The surface this binder covers is a helical stretch near the target's C-terminus, together with the strands and loops beside it, where aromatic and aliphatic side chains mix with histidines and lysines. The target is an Activator of Hsp90 ATPase 1 family protein from Bacteroidota, possibly a single domain of it. Everything said here about binding is inferred from predicted structures, and nothing has been measured.

Target sequence: MIIRQNNYELRMPNYEFSNHPKRIEKSILIQDSPAKIWEYLTNPDLMKQWMGDPEMNIEVITDWKVGNPFGIKGFHHLQFENKGTILQFEPEKIFQYEYLSSMSNLADTPENHTMITFNLVPKAEKTELIVEAENFPSKIIYKHLEFYWNGTVTLLKNLIEKDSLQDI

Starting binder, a 79-residue minibinder: DEERFERLTDNLLRRFKEAKKKGDKEKMEEVVIEFYDVSNDYLKSTGSSSELIRKFLDTPEYRFFFAIAVENGVFFFII

Folding the sequences together gives this model.
Amino acid sequence: MIIRQNNYELRMPNYEFSNHPKRIEKSILIQDSPAKIWEYLTNPDLMKQWMGDPEMNIEVITDWKVGNPFGIKGFHHLQFENKGTILQFEPEKIFQYEYLSSMSNLADTPENHTMITFNLVPKAEKTELIVEAENFPSKIIYKHLEFYWNGTVTLLKNLIEKDSLQDI
Amino acid sequence: DEERFERLTDNLLRRFKEAKKKGDKEKMEEVVIEFYDVSNDYLKSTGSSSELIRKFLDTPEYRFFFAIAVENGVFFFII
Repeated sequence: MIIRQNNYELRMPNYEFSNHPKRIEKSILIQDSPAKIWEYLTNPDLMKQWMGDPEMNIEVITDWKVGNPFGIKGFHHLQFENKGTILQFEPEKIFQYEYLSSMSNLADTPENHTMITFNLVPKAEKTELIVEAENFPSKIIYKHLEFYWNGTVTLLKNLIEKDSLQDI
Repeated sequence: DEERFERLTDNLLRRFKEAKKKGDKEKMEEVVIEFYDVSNDYLKSTGSSSELIRKFLDTPEYRFFFAIAVENGVFFFII
């Protein structure tokens, strides 16, 4: 259990300690091929299964070309839109984008963009999925993304491995 | 552990309402950050999995806290 008091941050007068990290890395070993995982990362019908609840009506808007838009629209108590750009796209290896969510209420400028990177590393009959998030314009965005990806990598693993078992 | 989670989130909701009454946006944001910490620790202590995360997102505590935060222009996430 976390013992969190307001004075925890006040007890640490060095403002460097009160700063949030600039990078999150979450990795997980999935018992499937890079190709299968890649499909879950880049097929909008499969992306909807791990990005949020079905009630959010997630819409993925992209042509998967580097330099072109990568957009996510949805509804969660309000209509939201994540506006981004594809930075790297190498099938079964790396997918990287940057974005800003309308829910942040921040100006759409480069310094406010968060970068997300998916790396797939073959490990014999398994694949390591590495998710990196970089640049957090606020502590709330950092805390949110740490919470989100802590859970979502496990969700992805479970979805993919369950789907593969249905091939019996 | 559900009972402990409920007590912690009830405390957070009370503190959020007090900060809102004073118009203290900084304090409201601080409480949202603490809510993330409490929630993440709860999911870890119960064996964080996709099923537990979805169950958490359906809790009255989460939905209520999210609605109040959004109503007051405080960022509180989905993707």

At the outset, the binder's second helix lies along target residues K139 to N150, while its fourth helix and C-terminal tail reach target H76, F80 and M103. Each round makes swaps in the binder, working from the template, the best design so far.

Round 1 tries E29V+K44Y, and predicted affinity falls. Binder E29 rests against target I140, whereas the shorter valine only grazes it. Tyrosine at 44 stays as marginal to target N150 as the lysine was. Lost packing at 29 may be the cost, though the swaps are not tested separately. The template stays.

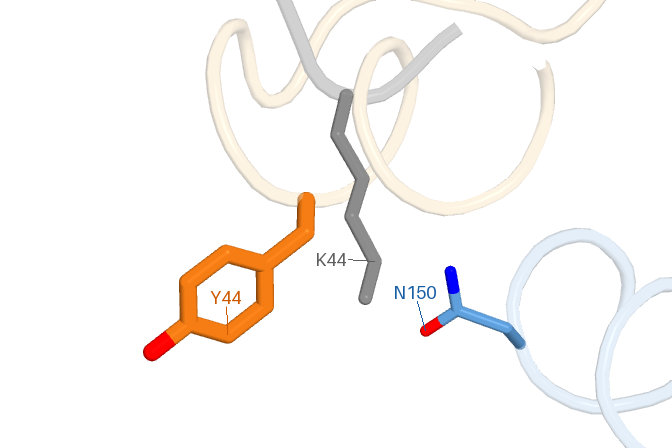
K44Y near target N150, with the old side chain in gray, the new one in orange and target residues in blue. The close-ups each come from a single predicted structure, whose polar contacts are dashed; some don't hold up in repeat predictions, and the text doesn't count them.

With F77V+I78V in round 2, predicted binding is about unchanged. Binder V77 keeps the phenylalanine's contact with target H144 and adds I141, while V78 keeps M103 and adds H76 and F80. Both hydrogen-bond to target H144 through the backbone. These additions may offset the lost bulk, but neither swap is kept.

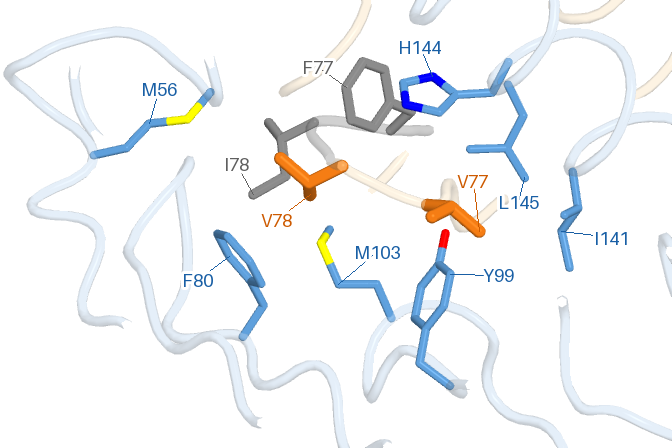
F77V+I78V among target F80, M103, I141 and H144.

Round 3 brings R15K+Y36N, and the predicted effect is strongly negative. The variant cannot be placed on the target with confidence. Binder R15 has no stable contact to lose, but Y36 lies across target K143, H144 and F147. A small polar asparagine would cover that patch poorly, which makes it the likelier culprit. Both swaps are dropped.

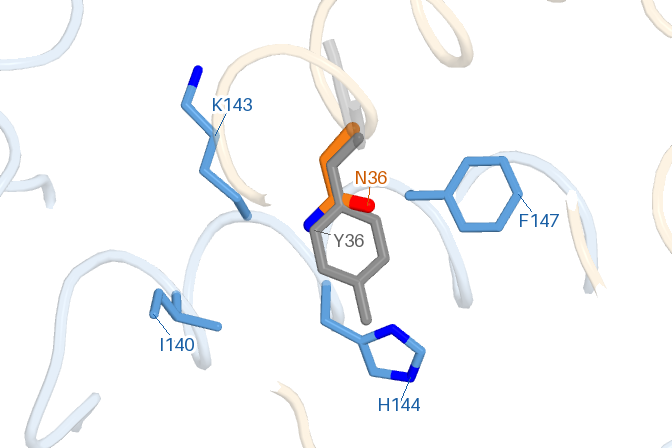
Y36N beside target I140, K143, H144 and F147.

In round 4, E30L+N40D leaves predicted affinity about level. Binder position 30 makes no lasting contact with either side chain, and aspartate at 40 hydrogen-bonds to target N150 as the similarly shaped asparagine does. The template is unchanged.

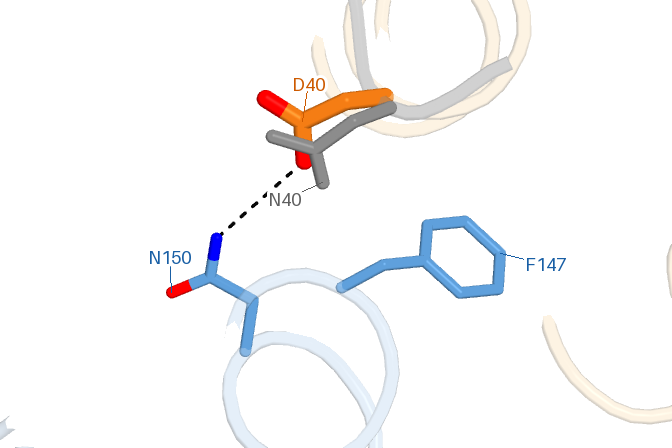
N40D next to target F147 and N150.

The round 5 variant, I33Q+D37N, is predicted to bind far more weakly. No reliable binding mode emerges. In the template, binder I33 sits against target K139, I140 and K143, and D37 forms a salt bridge with K143. The swaps remove a hydrophobic side chain and a complementary charge together, so either could be responsible, and neither is carried forward.

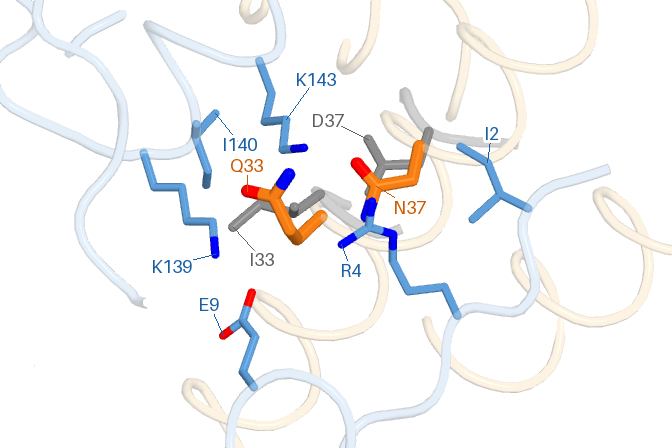
I33Q+D37N laid onto the earlier design's pose, near target K139, I140 and K143.

Round 6 introduces F66S+I79L, and predicted affinity rises sharply. Binder F66 leans on target H76, H77 and M103, whereas serine hydrogen-bonds to target H77. Position 79 moves from target M51, I58 and F80 to Y148. The whole pose shifts, bringing binder V32, S50 and I53 against target I140, N158 and T154, respectively, and ending a like-charge approach between binder D58 and target D53. The gain plausibly comes from this reseating and cannot be assigned to one swap. The variant becomes the template.

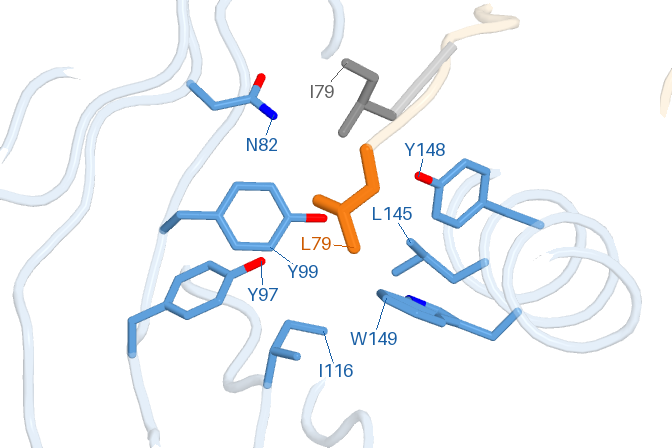
I79L with target N82, Y99, L145, Y148 and W149.

For D37F+S39N+S48N, in round 7, the predicted effect is heavily negative. The prediction finds no convincing way to dock it. Binder D37 can no longer pair with target K143, S39 is enlarged where it meets target F147, and S48 only skims target T154 to begin with. Losing the acid at 37 is the common thread with round 5, which is suggestive without being proof. The template stands.

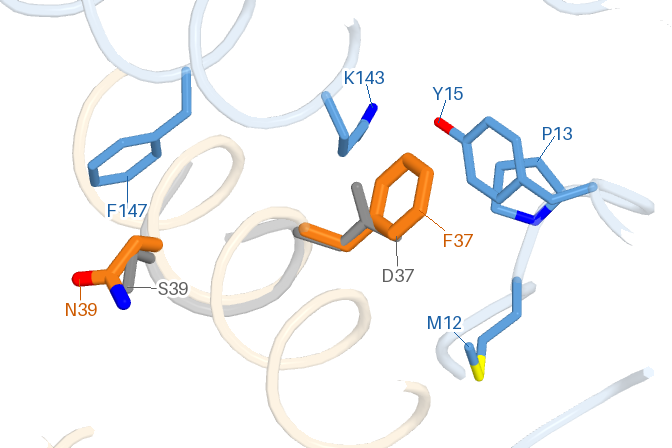
D37F+S39N near target P13, Y15, K143 and F147.

Round 8 combines V32Y+Y36F+F75A, which is predicted to bind much more weakly. Tyrosine at binder 32 loses the valine's contact with target I140. Phenylalanine at 36 keeps target H144 and F147 but loses K143 and the hydrogen bond that Y36 now makes to H144. Binder F75 spans target M103, S104, I140 and I141, while alanine scarcely reaches M103 and I140. The combined loss of packing probably explains the result, and all three are discarded.

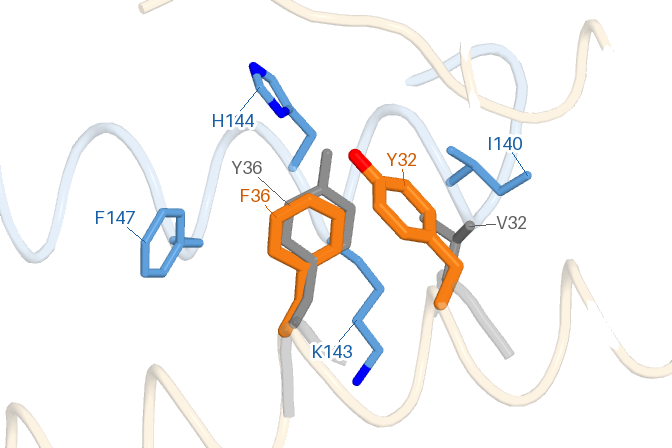
V32Y+Y36F by target I140, K143, H144 and F147.

Predicted affinity holds steady with E26A+Y36L in round 9. Binder 26 gives up only a glancing approach to target P13 and N14. Leucine at 36 still covers target K143, H144 and F147, without the hydrogen bond. This suggests that nonpolar coverage matters more here than the ring or hydroxyl, and that the missing hydroxyl alone does not explain round 8. The template keeps E26 and Y36.

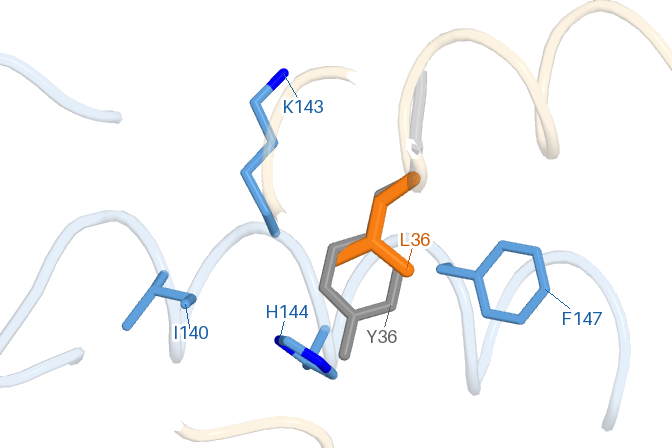
Y36L against target I140, K143, H144 and F147.

Round 10 tests S50A alone, and the variant is predicted to bind more tightly. Both side chains touch target N158, so the local contact does not explain the gain. Elsewhere, binder R54 gains a hydrogen bond to target N158, F75 reaches target H144, and F77 trades target S101 for H76. Alanine favors helix more than serine does and may steady the binder's third helix. It enters the template.

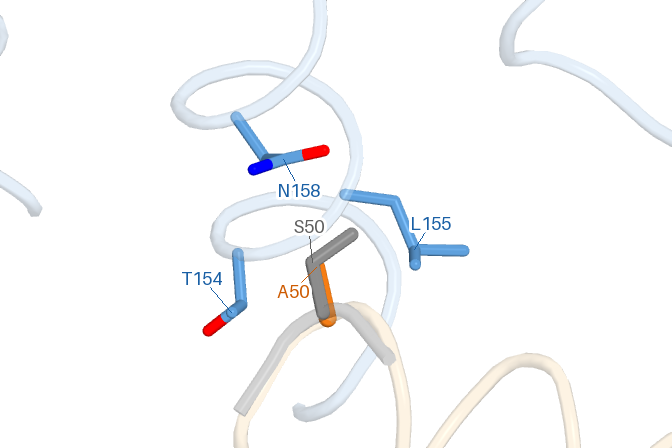
S50A facing target T154, L155 and N158.

N40T+L79Q, in round 11, has an essentially neutral predicted effect. Threonine at binder 40 loses the hydrogen bond to target N150 and only brushes F147. In the current template, binder L79 nestles among target M51, I58, I72, F80 and Y148, whereas glutamine instead hydrogen-bonds to the backbone of target M51. The contacts do not explain why so much can be given up at so little cost. Neither swap is adopted.

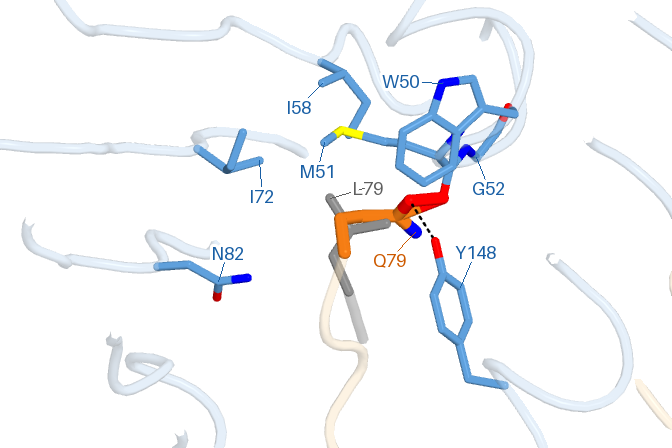
L79Q among target M51, I58, I72, N82 and Y148.

In round 12, A67R+F75Y+F77H makes predicted affinity rise. Binder R67 keeps the alanine's contact with target H77 and adds a backbone hydrogen bond to it, while Y75 covers the same residues as the phenylalanine. Binder H77 retains target H144, exchanges H76 for F80 and M103, and hydrogen-bonds to target N82 and S101. A polar ring seems well suited to this partly polar recess. The backbones of binder I78 and L79 also gain hydrogen bonds to target Y148 and H144, respectively. The three swaps share the credit and join the template.

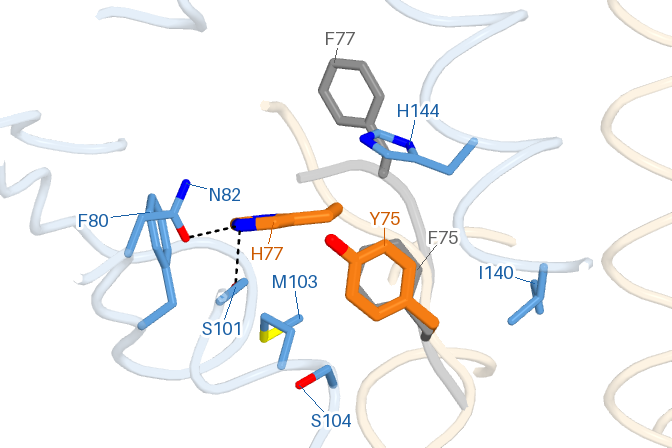
F75Y+F77H with target F80, N82, S101, M103, I140 and H144.

Round 13 revisits I78V on its own, with no clear change in predicted binding. Valine still meets target M56, H76 and F80, but loses target I58 and the backbone hydrogen bond to Y148. As in round 2, the smaller branched side chain appears sufficient. The template retains isoleucine.

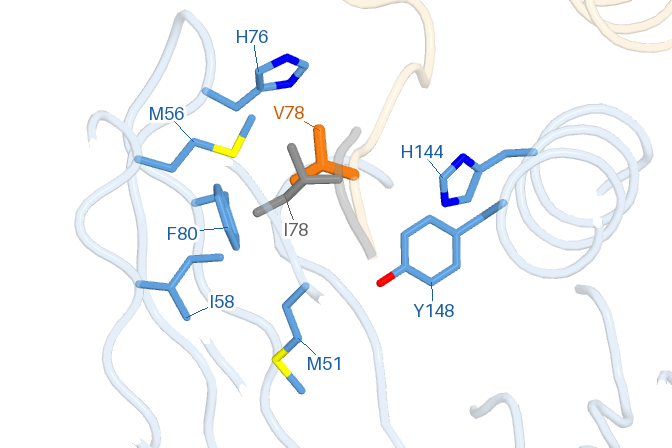
I78V surrounded by target M56, I58, H76, F80 and Y148.

The round 14 swap, I33E, is predicted to bind about as tightly as the template. Glutamate preserves the contacts with target K139, I140 and K143 and adds a salt bridge to K139, which may make up for its lower hydrophobicity. That tolerance points further toward D37N as the problem in round 5, although glutamine could not form this bridge. Isoleucine stays.

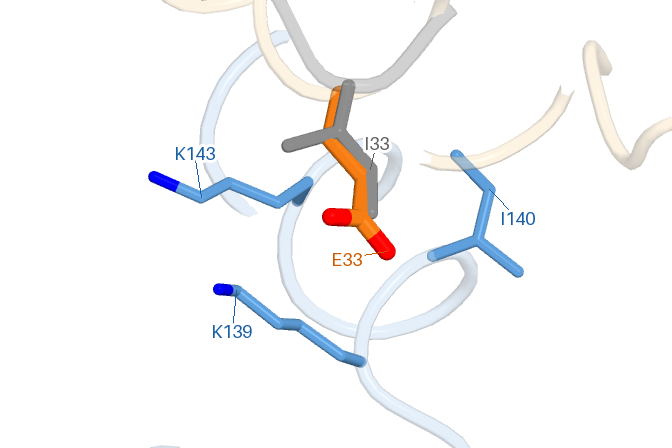
I33E alongside target K139, I140 and K143.

Round 15 tries A50F, and the predicted effect is negative. The ring reaches target L155 and L159 as well as N158, but binder R54 loses both its contact with L155 and its hydrogen bond to N158. Binder N40 also leaves target F147, and binder D37 comes close to the like-charged target E146. The extra bulk seems to disturb the neighboring interactions, so the template keeps alanine.

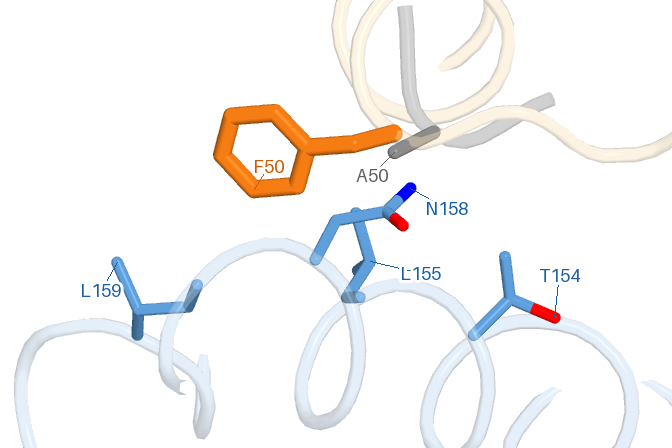
A50F against target T154, L155, N158 and L159.

The best design overall is the round 12 template, which carries S50A+F66S+A67R+F75Y+F77H+I79L. It has a confidently modelled interface and is predicted to bind far more tightly than the starting binder.

Its sequence: DEERFERLTDNLLRRFKEAKKKGDKEKMEEVVIEFYDVSNDYLKSTGSSAELIRKFLDTPEYRFFSRIAVENGVYFHIL

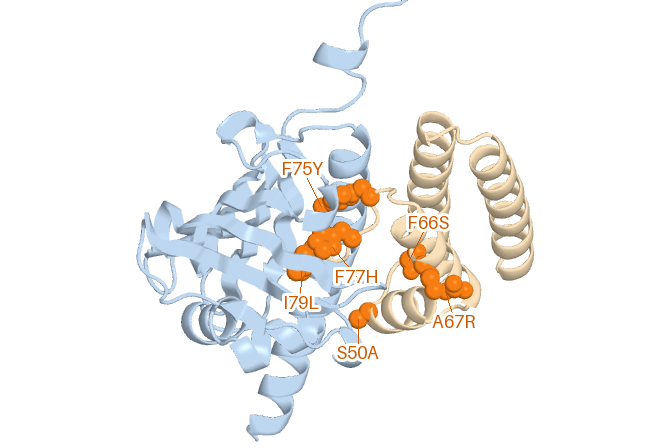
The whole final complex, with the target in pale blue, the binder in pale orange and the side chains that differ from the start as orange spheres.

Along the target's K139 to N150 stretch, the predictions favor a binder helix with a sizeable hydrophobic side chain at 36, tyrosine or leucine, over target H144 and F147, and aspartate at 37 opposite target K143. Binder 33 accepts isoleucine or glutamate, and 40 tolerates asparagine, aspartate or threonine. Near target N158, they favor a small alanine at binder 50, with room for R54 to hydrogen-bond.

Toward the target's strands and loops, the favored combination is serine at binder 66 and arginine at 67 beside target H77, an aromatic ring at 75 over target M103 and I140, and histidine at 77 to reach target N82 and S101. Binder 78 takes isoleucine or valine, and 79 takes leucine, with glutamine tolerated.

The clearest thing to avoid is a bulky ring at binder 50. Removing the acid at 37, putting a small polar residue at 36, and enlarging 32 while trimming 75 to alanine all accompany large predicted losses, though each is seen only alongside other swaps.